# Fitting a minibinder to a TetR regulator domain

How does a small protein cover a surface where greasy and charged side chains lie side by side? Burying the first is favorable, while burying the second without a partner is costly. A mostly helical site on a TetR transcriptional regulator CgmR-like C-terminal domain-containing protein from Micrococcales poses this problem to a 90-residue minibinder. All structures and effects here come from comparing computed models, and none is measured.

Target: MNRIIDRWEADLHTRASTDAEPIDKLRAYVDYALNGDFDSSDLALLADVNLRERLSALWAERLTPWLGTDIDTDPASRASLRAARLLADGAWFNAALGIPTVRDDERSVLRAIALQLVNEGDPQ

Starting binder: SSLLRRAIEIAIAAKKMQAYYLLALLLKSPDPDSEEGKEAIEIAREAIEILENLRERLEEADDDEDFDEILDELEEARKMIIEVMKILAS

A model of the two together, with the target as the first chain:
Amino acid sequence: MNRIIDRWEADLHTRASTDAEPIDKLRAYVDYALNGDFDSSDLALLADVNLRERLSALWAERLTPWLGTDIDTDPASRASLRAARLLADGAWFNAALGIPTVRDDERSVLRAIALQLVNEGDPQ
Amino acid sequence: SSLLRRAIEIAIAAKKMQAYYLLALLLKSPDPDSEEGKEAIEIAREAIEILENLRERLEEADDDEDFDEILDELEEARKMIIEVMKILAS
């Protein structure tokens, strides 16, 4: 459990620092979800959901700051950020399950789509 | 926007695949007729129906309010899939 969360945080921190703006953290999450290698060991983050109504307490505590759920912006920008996050969620989750959501030659296109949506949702 | 529409389409498709995969796991489990098993199967089937409805509504969507509504329901379907995962993990 902690080893997997440590790896996720280490990879996220290669992309953005702890004190980065929330939008930059979301960008890092999207990039990681669509660039990283995921396998069944990553599902341990979800399988340890014996804690009712939430993912693992460690997952919620350590990864929520990267998900961009607290970015206050206009509805159109918020929709772009939510779509990017949900696309990223689907990608890594399916990869970890072994479900072929995308072929290797499509991953760079999906990553570009998601990152452009984060940029469109950037309040700046 | 065509980019937003395409991203939502992909997100819906990914969640449908997750729901079908989890449903298959539930149906192959040792006790699919248990109370918990039947509950999880029903939730997964309902999530699939919601996601197909969202895919169809996305075809008709043409403004930010339509997309925001679809995204709200996609978040709810995501919660349903997590509930199925919680039952499978127990």
């Amino acid at each position: 459990m902690n080893r997997i969360i440590d790896r996720w945080e280490a990879d996220l921190h290669t992309r953005a620092s702890t004190d980065a703006e929330p939008i930059d953290k979301l960008r890092a999450y999207v990039d990681y979800a669509l660039n990283g290698d995921f396998d069944s060991s990553d599902l341990a983050l979800l399988a340890d959901v014996n804690l009712r109504e939430r993912l693992s307490a460690l997952w919620a505590e350590r990864l929520t700051p990267w998900l961009g759920t607290d970015i206050d912006t206009d509805p159109a920008s918020r929709a772009s950020l939510r779509a990017a996050r949900l696309l990223a969620d689907g990608a890594w989750f399916n990869a970890a399950l072994g479900i072929p959501t995308v072929r290797d030659d499509e991953r760079s296109v999906l990553r570009a789509i998601a990152l452009q949506l984060v940029n469109e949702g950037d309040p700046q | 926007s065509s980019l937003l529409r395409r991203a939502i389409e992909i997100a819906i498709a990914a969640k449908k695949m997750q729901a079908y995969y989890l449903l298959a796991l539930l149906l192959k489990s040792p006790d699919p007729d248990s109370e918990e098993g039947k509950e999880a199967i029903e939730i997964a089937r309902e999530a699939i129906e919601i996601l197909e409805n969202l895919r169809e509504r996305l075809e008709e969507a043409d403004d930010d309010e339509d997309f925001d509504e679809i995204l709200d329901e996609l978040e709810e379907a995501r919660k349903m899939i997590i509930e199925v995962m919680k039952i499978l993990a127990s």

Each variant is made from, and compared with, the best design so far, called the incumbent. Replacements are always in the binder, which meets the target through helices 1 and 3.

## 1. D64A and I82L

In helix 3, D64 rests against the target's A76, while I82 has no consistent partner. What do alanine and leucine do in their places?

The pair is predicted to strengthen binding, and this variant becomes the incumbent. A64 touches the target's P75 as well as A76, while L82 still lacks a steady contact. Removing a charge beside nonpolar residues may help, though either replacement could be responsible.

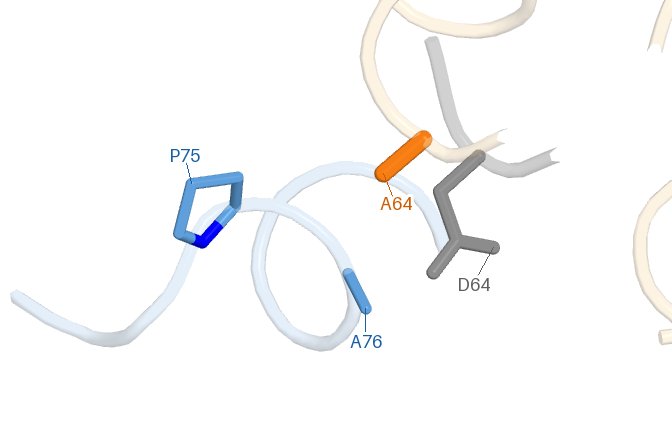
D64A beside target P75 and A76, with the old side chain gray, the new one orange and target residues blue. In every panel, a dashed line is a polar contact in that particular model; a bond that most other predictions lack is treated as absent in the text.

## 2. L4M and L74M

L4, in helix 1, meets the target's A79 and L117, and L74, in helix 3, meets its L86. How does methionine compare at both positions?

Predicted binding is much weaker, and the complex cannot be modelled reliably. Flexible methionine may fit less snugly than branched leucine, but no trustworthy contacts are available to check this.

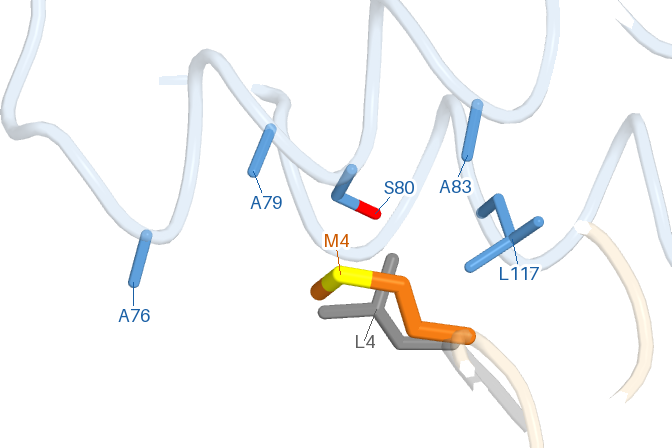
L4M with target A76, A79, S80, A83 and L117.

## 3. L74A and I87Q

What happens if L74, which lies against the target's L86, shrinks to alanine while I87, a helix 3 residue with no regular target contact, becomes glutamine?

This variant is predicted to bind far more weakly, with its placement left uncertain. Alanine may leave the target's L86 uncovered, or glutamine may disturb the binder's own fold.

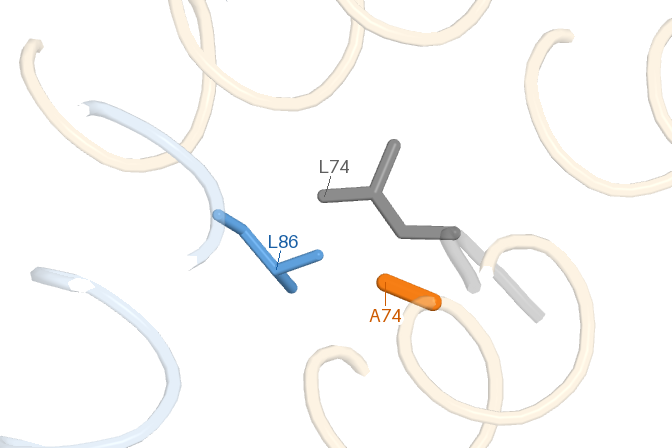
L74A next to target L86.

## 4. Q18W and L71S

Q18, in helix 1, touches the target's F93 and N94, and L71, in helix 3, covers its A79, R82 and A83. What follows from enlarging the first to tryptophan and trimming the second to serine?

The replacements are predicted to weaken binding sharply, and no convincing complex emerges. Crowding at 18 and lost nonpolar cover at 71 are both plausible causes.

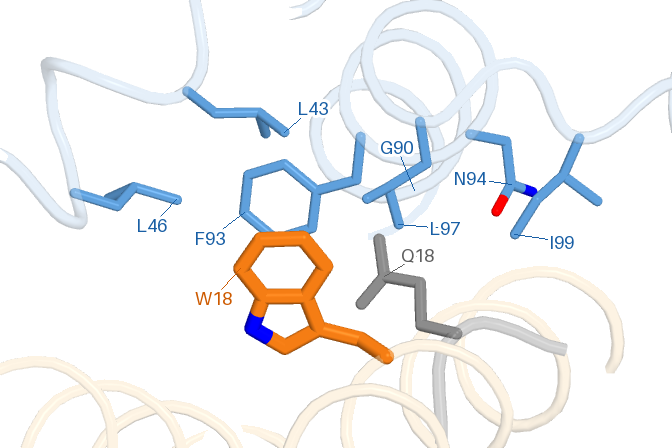
Q18W among target residues including G90, F93, N94 and L97.

## 5. A7L and E75Y

A7, in helix 1, only grazes the target's A83, L87, I113 and L117. E75, in helix 3, forms a salt bridge with its R85 and touches L86. How do leucine and tyrosine fare here?

Much weaker binding is predicted, without a dependable arrangement of the chains. Tyrosine gives up the charge needed for the bridge, and leucine may be too large for position 7.

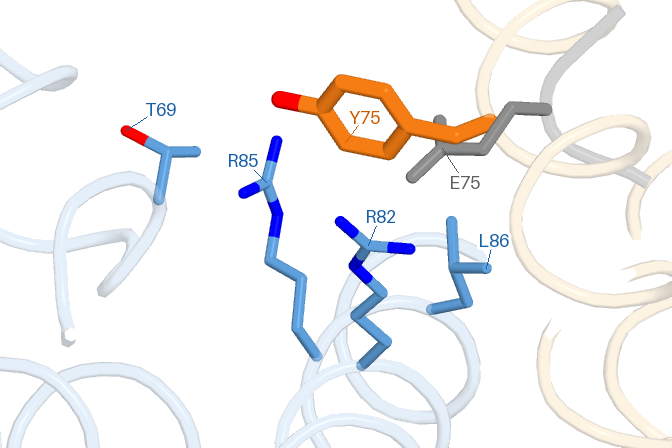
E75Y with target T69, R82, R85 and L86.

## 6. L4G and L74V

Suppose L4, against the target's A79 and L117, becomes glycine, and L74, against its L86, becomes valine. What is the effect?

Binding is predicted to weaken greatly, and the binder's position is unresolved. Both replacements remove nonpolar surface and suit helices less well than leucine. Every variant altering L74 has fared badly, though each carries a second change.

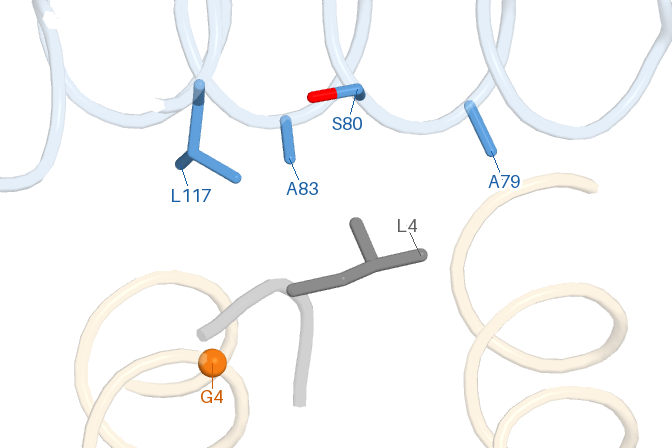
L4G near target A79, S80, A83 and L117.

## 7. L3K

Near the start of helix 1, L3 contacts the target's I113, Q116 and L117. What does a positively charged lysine do there?

It is predicted to strengthen binding greatly, so L3K joins the incumbent. K3 keeps only the Q116 contact, while the binder's L4 loses target L117 and its R6 loses target I113. These losses do not explain the gain. The target's E120 is nearby and might favor a positive charge, but no salt bridge appears.

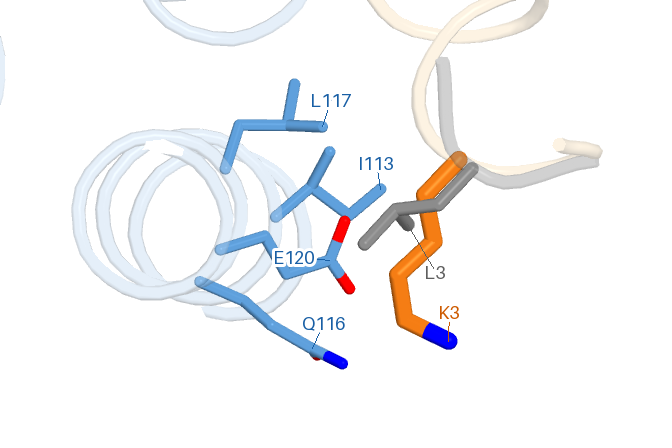
L3K with target I113, Q116, L117 and E120.

## 8. A14F and D68L

A14, in helix 1, sits against the target's G90 and hydrogen-bonds through its backbone to N94. D68, in helix 3, forms a salt bridge with the target's R82. What comes of making both larger and hydrophobic?

The variant is predicted to bind more tightly, and both replacements are kept. F14 reaches the target's L87, G90, A91, N94 and L110, while L68 lies along its P75, R78, A79 and R82. The added burial probably outweighs the lost polar bonds, although the credit cannot be divided here.

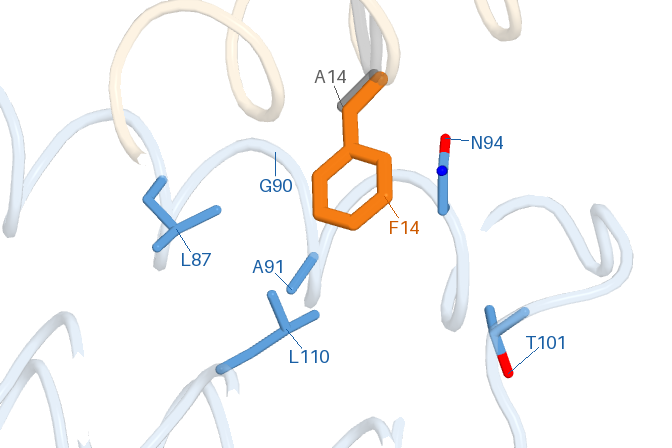
A14F among target L87, G90, A91, N94, T101 and L110.

## 9. L71F and K86D

L71 now touches the target's A79, R82, A83 and L86, while K86, late in helix 3, just brushes its A47. How do an aromatic ring and a charge reversal play out?

Together they are predicted to weaken binding. F71 keeps the same partners, and D86 gains the target's V49 and a salt bridge with R52. However, the binder's K15 loses its bridge to target D89, Q18 loses a hydrogen bond to target G90, and L74 loses target L86. The binder may be shifting to accommodate the changes.

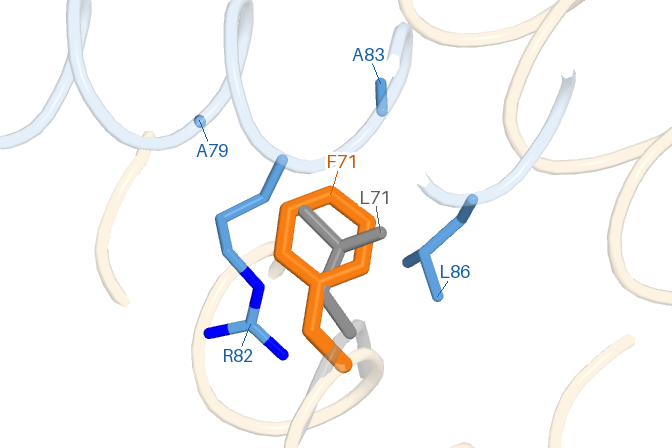
L71F against target A79, R82, A83 and L86.

## 10. M17A and E83K

M17, in helix 1, leans on I99 in a target loop, and E83, in helix 3, has no lasting target contact. What do alanine and lysine change?

Predicted binding is about the same, so the incumbent stays. A17 skims the target's I99 and T101, and K83 finds no partner. The methionine contact seems to contribute little.

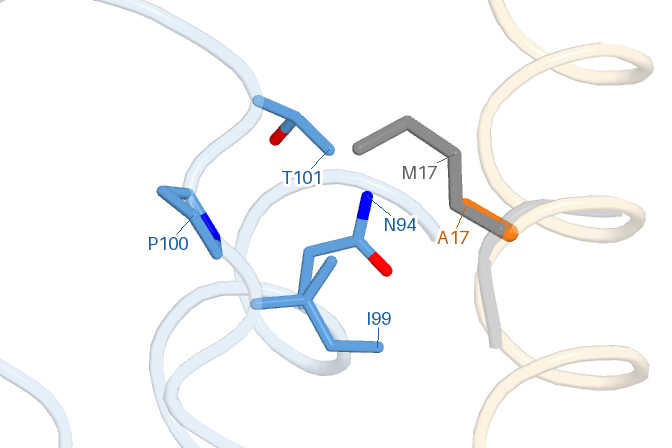
M17A beside target N94, I99, P100 and T101.

## 11. I10F and A11W

In helix 1, I10 meets the target's L87 and L110, and A11 meets its L86. What happens when both become aromatic?

The pair is predicted to weaken binding severely, leaving no credible model of the complex. Two more rings about a turn from the binder's F14 may overfill the available space.

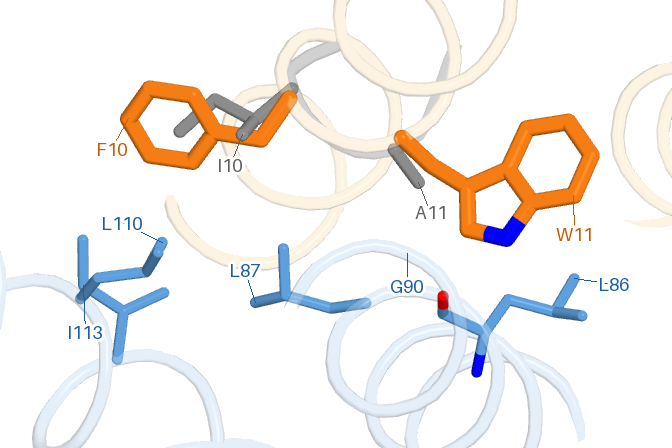
I10F and A11W with target L86, L87, G90, L110 and I113.

## 12. E9A and E83K

Neither E9, in helix 1, nor E83, in helix 3, steadily touches the target. What does making them alanine and lysine do?

Binding is predicted to be essentially unchanged, and neither replacement is kept. Both positions remain without partners, suggesting that charge away from the interface matters little here.

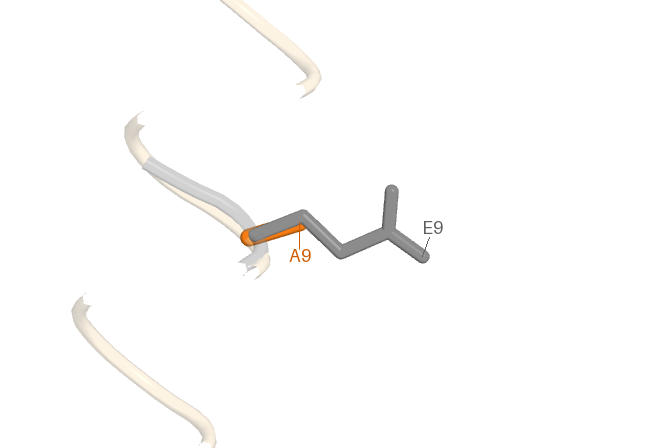
E9A, with no target residue close enough to be drawn.

## 13. K15L and L71W

K15, in helix 1, pairs with the target's D89, and L71 covers its A79, R82, A83 and L86. How does the interface respond to leucine and tryptophan, respectively?

Far weaker binding is predicted, with no reliable placement of the binder. Leucine cannot make the salt bridge, and tryptophan may be too bulky. Variants with serine, phenylalanine or tryptophan at 71 all fall behind, hinting that leucine fits best, though none isolates that position.

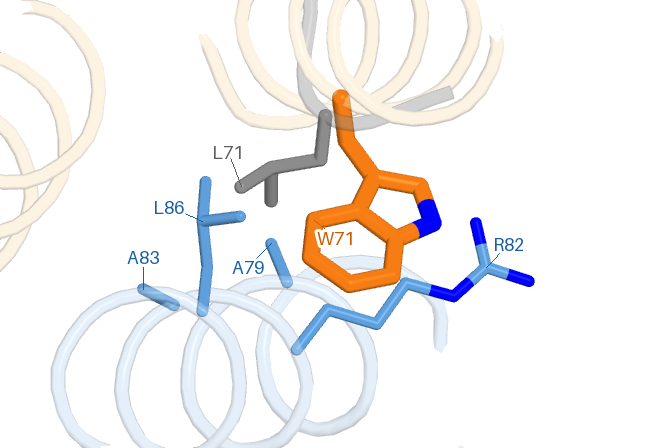
L71W with target A79, R82, A83 and L86.

## 14. F14V

F14 spans the target's L87, G90, A91, N94 and L110. What if it alone becomes valine?

Valine is predicted to weaken binding. It reaches only G90, and neighboring contacts lapse, including the bridge from binder K15 to target D89. This single change supports a role for the ring, which probably fills the room left by the target's small G90 and A91.

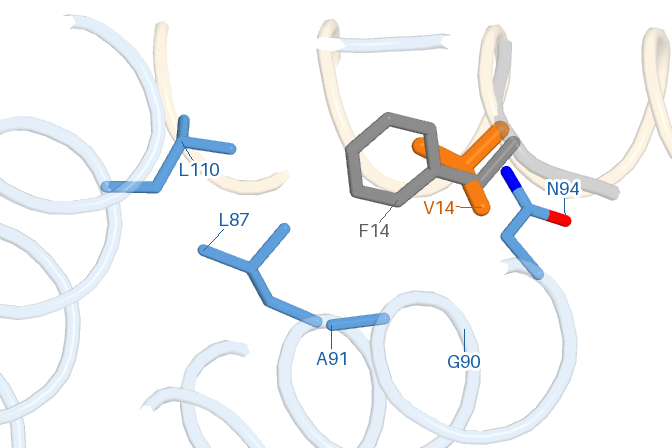
F14V near target L87, G90, A91, N94 and L110.

## 15. Q18F and Y21L

Q18 now hydrogen-bonds to the target's N94 and G90 backbone while touching F93 and L97. Y21, a turn along helix 1, lies against the target's L97 and I99. How do phenylalanine and leucine compare?

The variant is predicted to bind more weakly. L21 retains both partners, and F18 still meets F93 and L97, but glutamine's hydrogen bonds vanish, as does the bridge from binder K15 to target D89. Losing the amide is a likely cause.

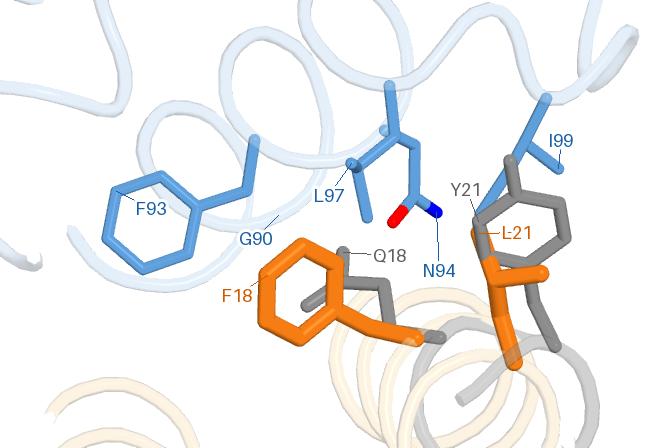
Q18F and Y21L with target G90, F93, N94, L97 and I99.

## 16. K15Q

What happens when K15, the salt-bridge partner of the target's D89, alone becomes neutral glutamine?

Predicted binding hardly changes, and the incumbent stands. Q15 only brushes the target's L86, while small gains appear elsewhere, such as binder M85 meeting target L97. The bridge looks dispensable, so its loss probably does not explain the earlier setbacks.

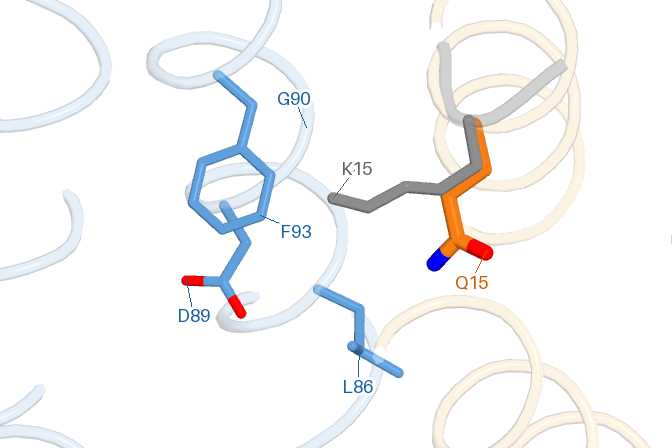
K15Q with target L86, D89, G90 and F93.

## 17. F14L and Q18Y

F14 lies among the target's L87, G90, A91, N94 and L110, and Q18 hydrogen-bonds to its G90 and N94. What results from leucine at 14 and tyrosine at 18?

Binding is predicted to weaken. L14 touches G90 and A91 and bonds through its backbone to N94, but misses L87 and L110. Y18 contacts F93 and L97 without glutamine's hydrogen bonds. Either loss could account for the decline.

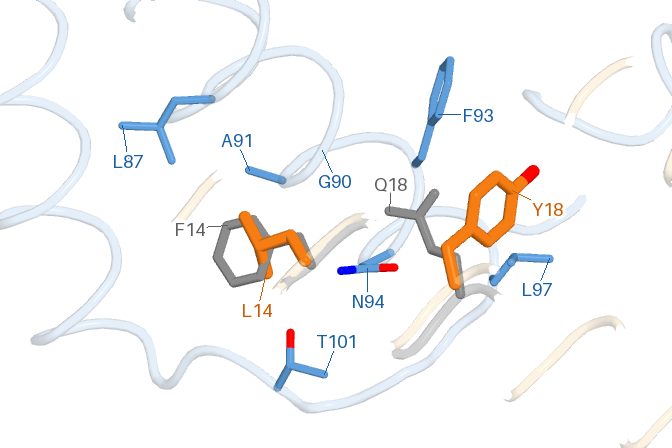
F14L and Q18Y with target residues including L87, G90, F93 and N94.

## What this target wants

The best design is variant 8, carrying L3K, A14F, D64A, D68L and I82L. It is predicted to bind much more tightly than the starting binder, through a confidently modelled interface.

Final binder: SSKLRRAIEIAIAFKKMQAYYLLALLLKSPDPDSEEGKEAIEIAREAIEILENLRERLEEADDAEDFLEILDELEEARKMILEVMKILAS

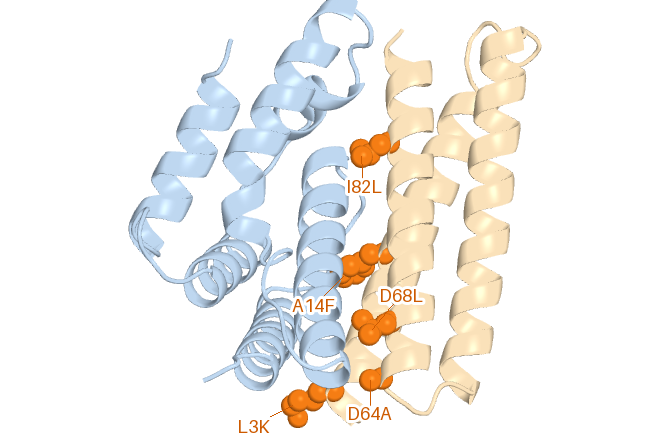
The final complex, with the target pale blue, the binder pale orange and side chains that differ from the start as orange spheres.

In helix 1, the predictions most clearly favor lysine over leucine at 3 and phenylalanine over valine at 14, where the ring reaches the target's L87 and L110. Paired replacements also point to a hydrogen-bonding glutamine at 18, facing the target's G90 and N94.

In helix 3, they favor a nonpolar face of modest side chains, with alanine at 64 and leucines at 68, 71 and 74 along the target's P75 to L86. The binder's L82 ends up against target L46 and F93. Salt bridges from binder D72, E75 and R78 to target R82, R85 and D89 remain in place, though their individual worth is unknown.

Binder positions 9, 15, 17 and 83 appear tolerant. On the less certain evidence of paired changes, the predictions discourage extra bulk at 7, 10 and 11, aromatic rings at 18, 71 and 75, and replacing the leucines at 4, 71 and 74.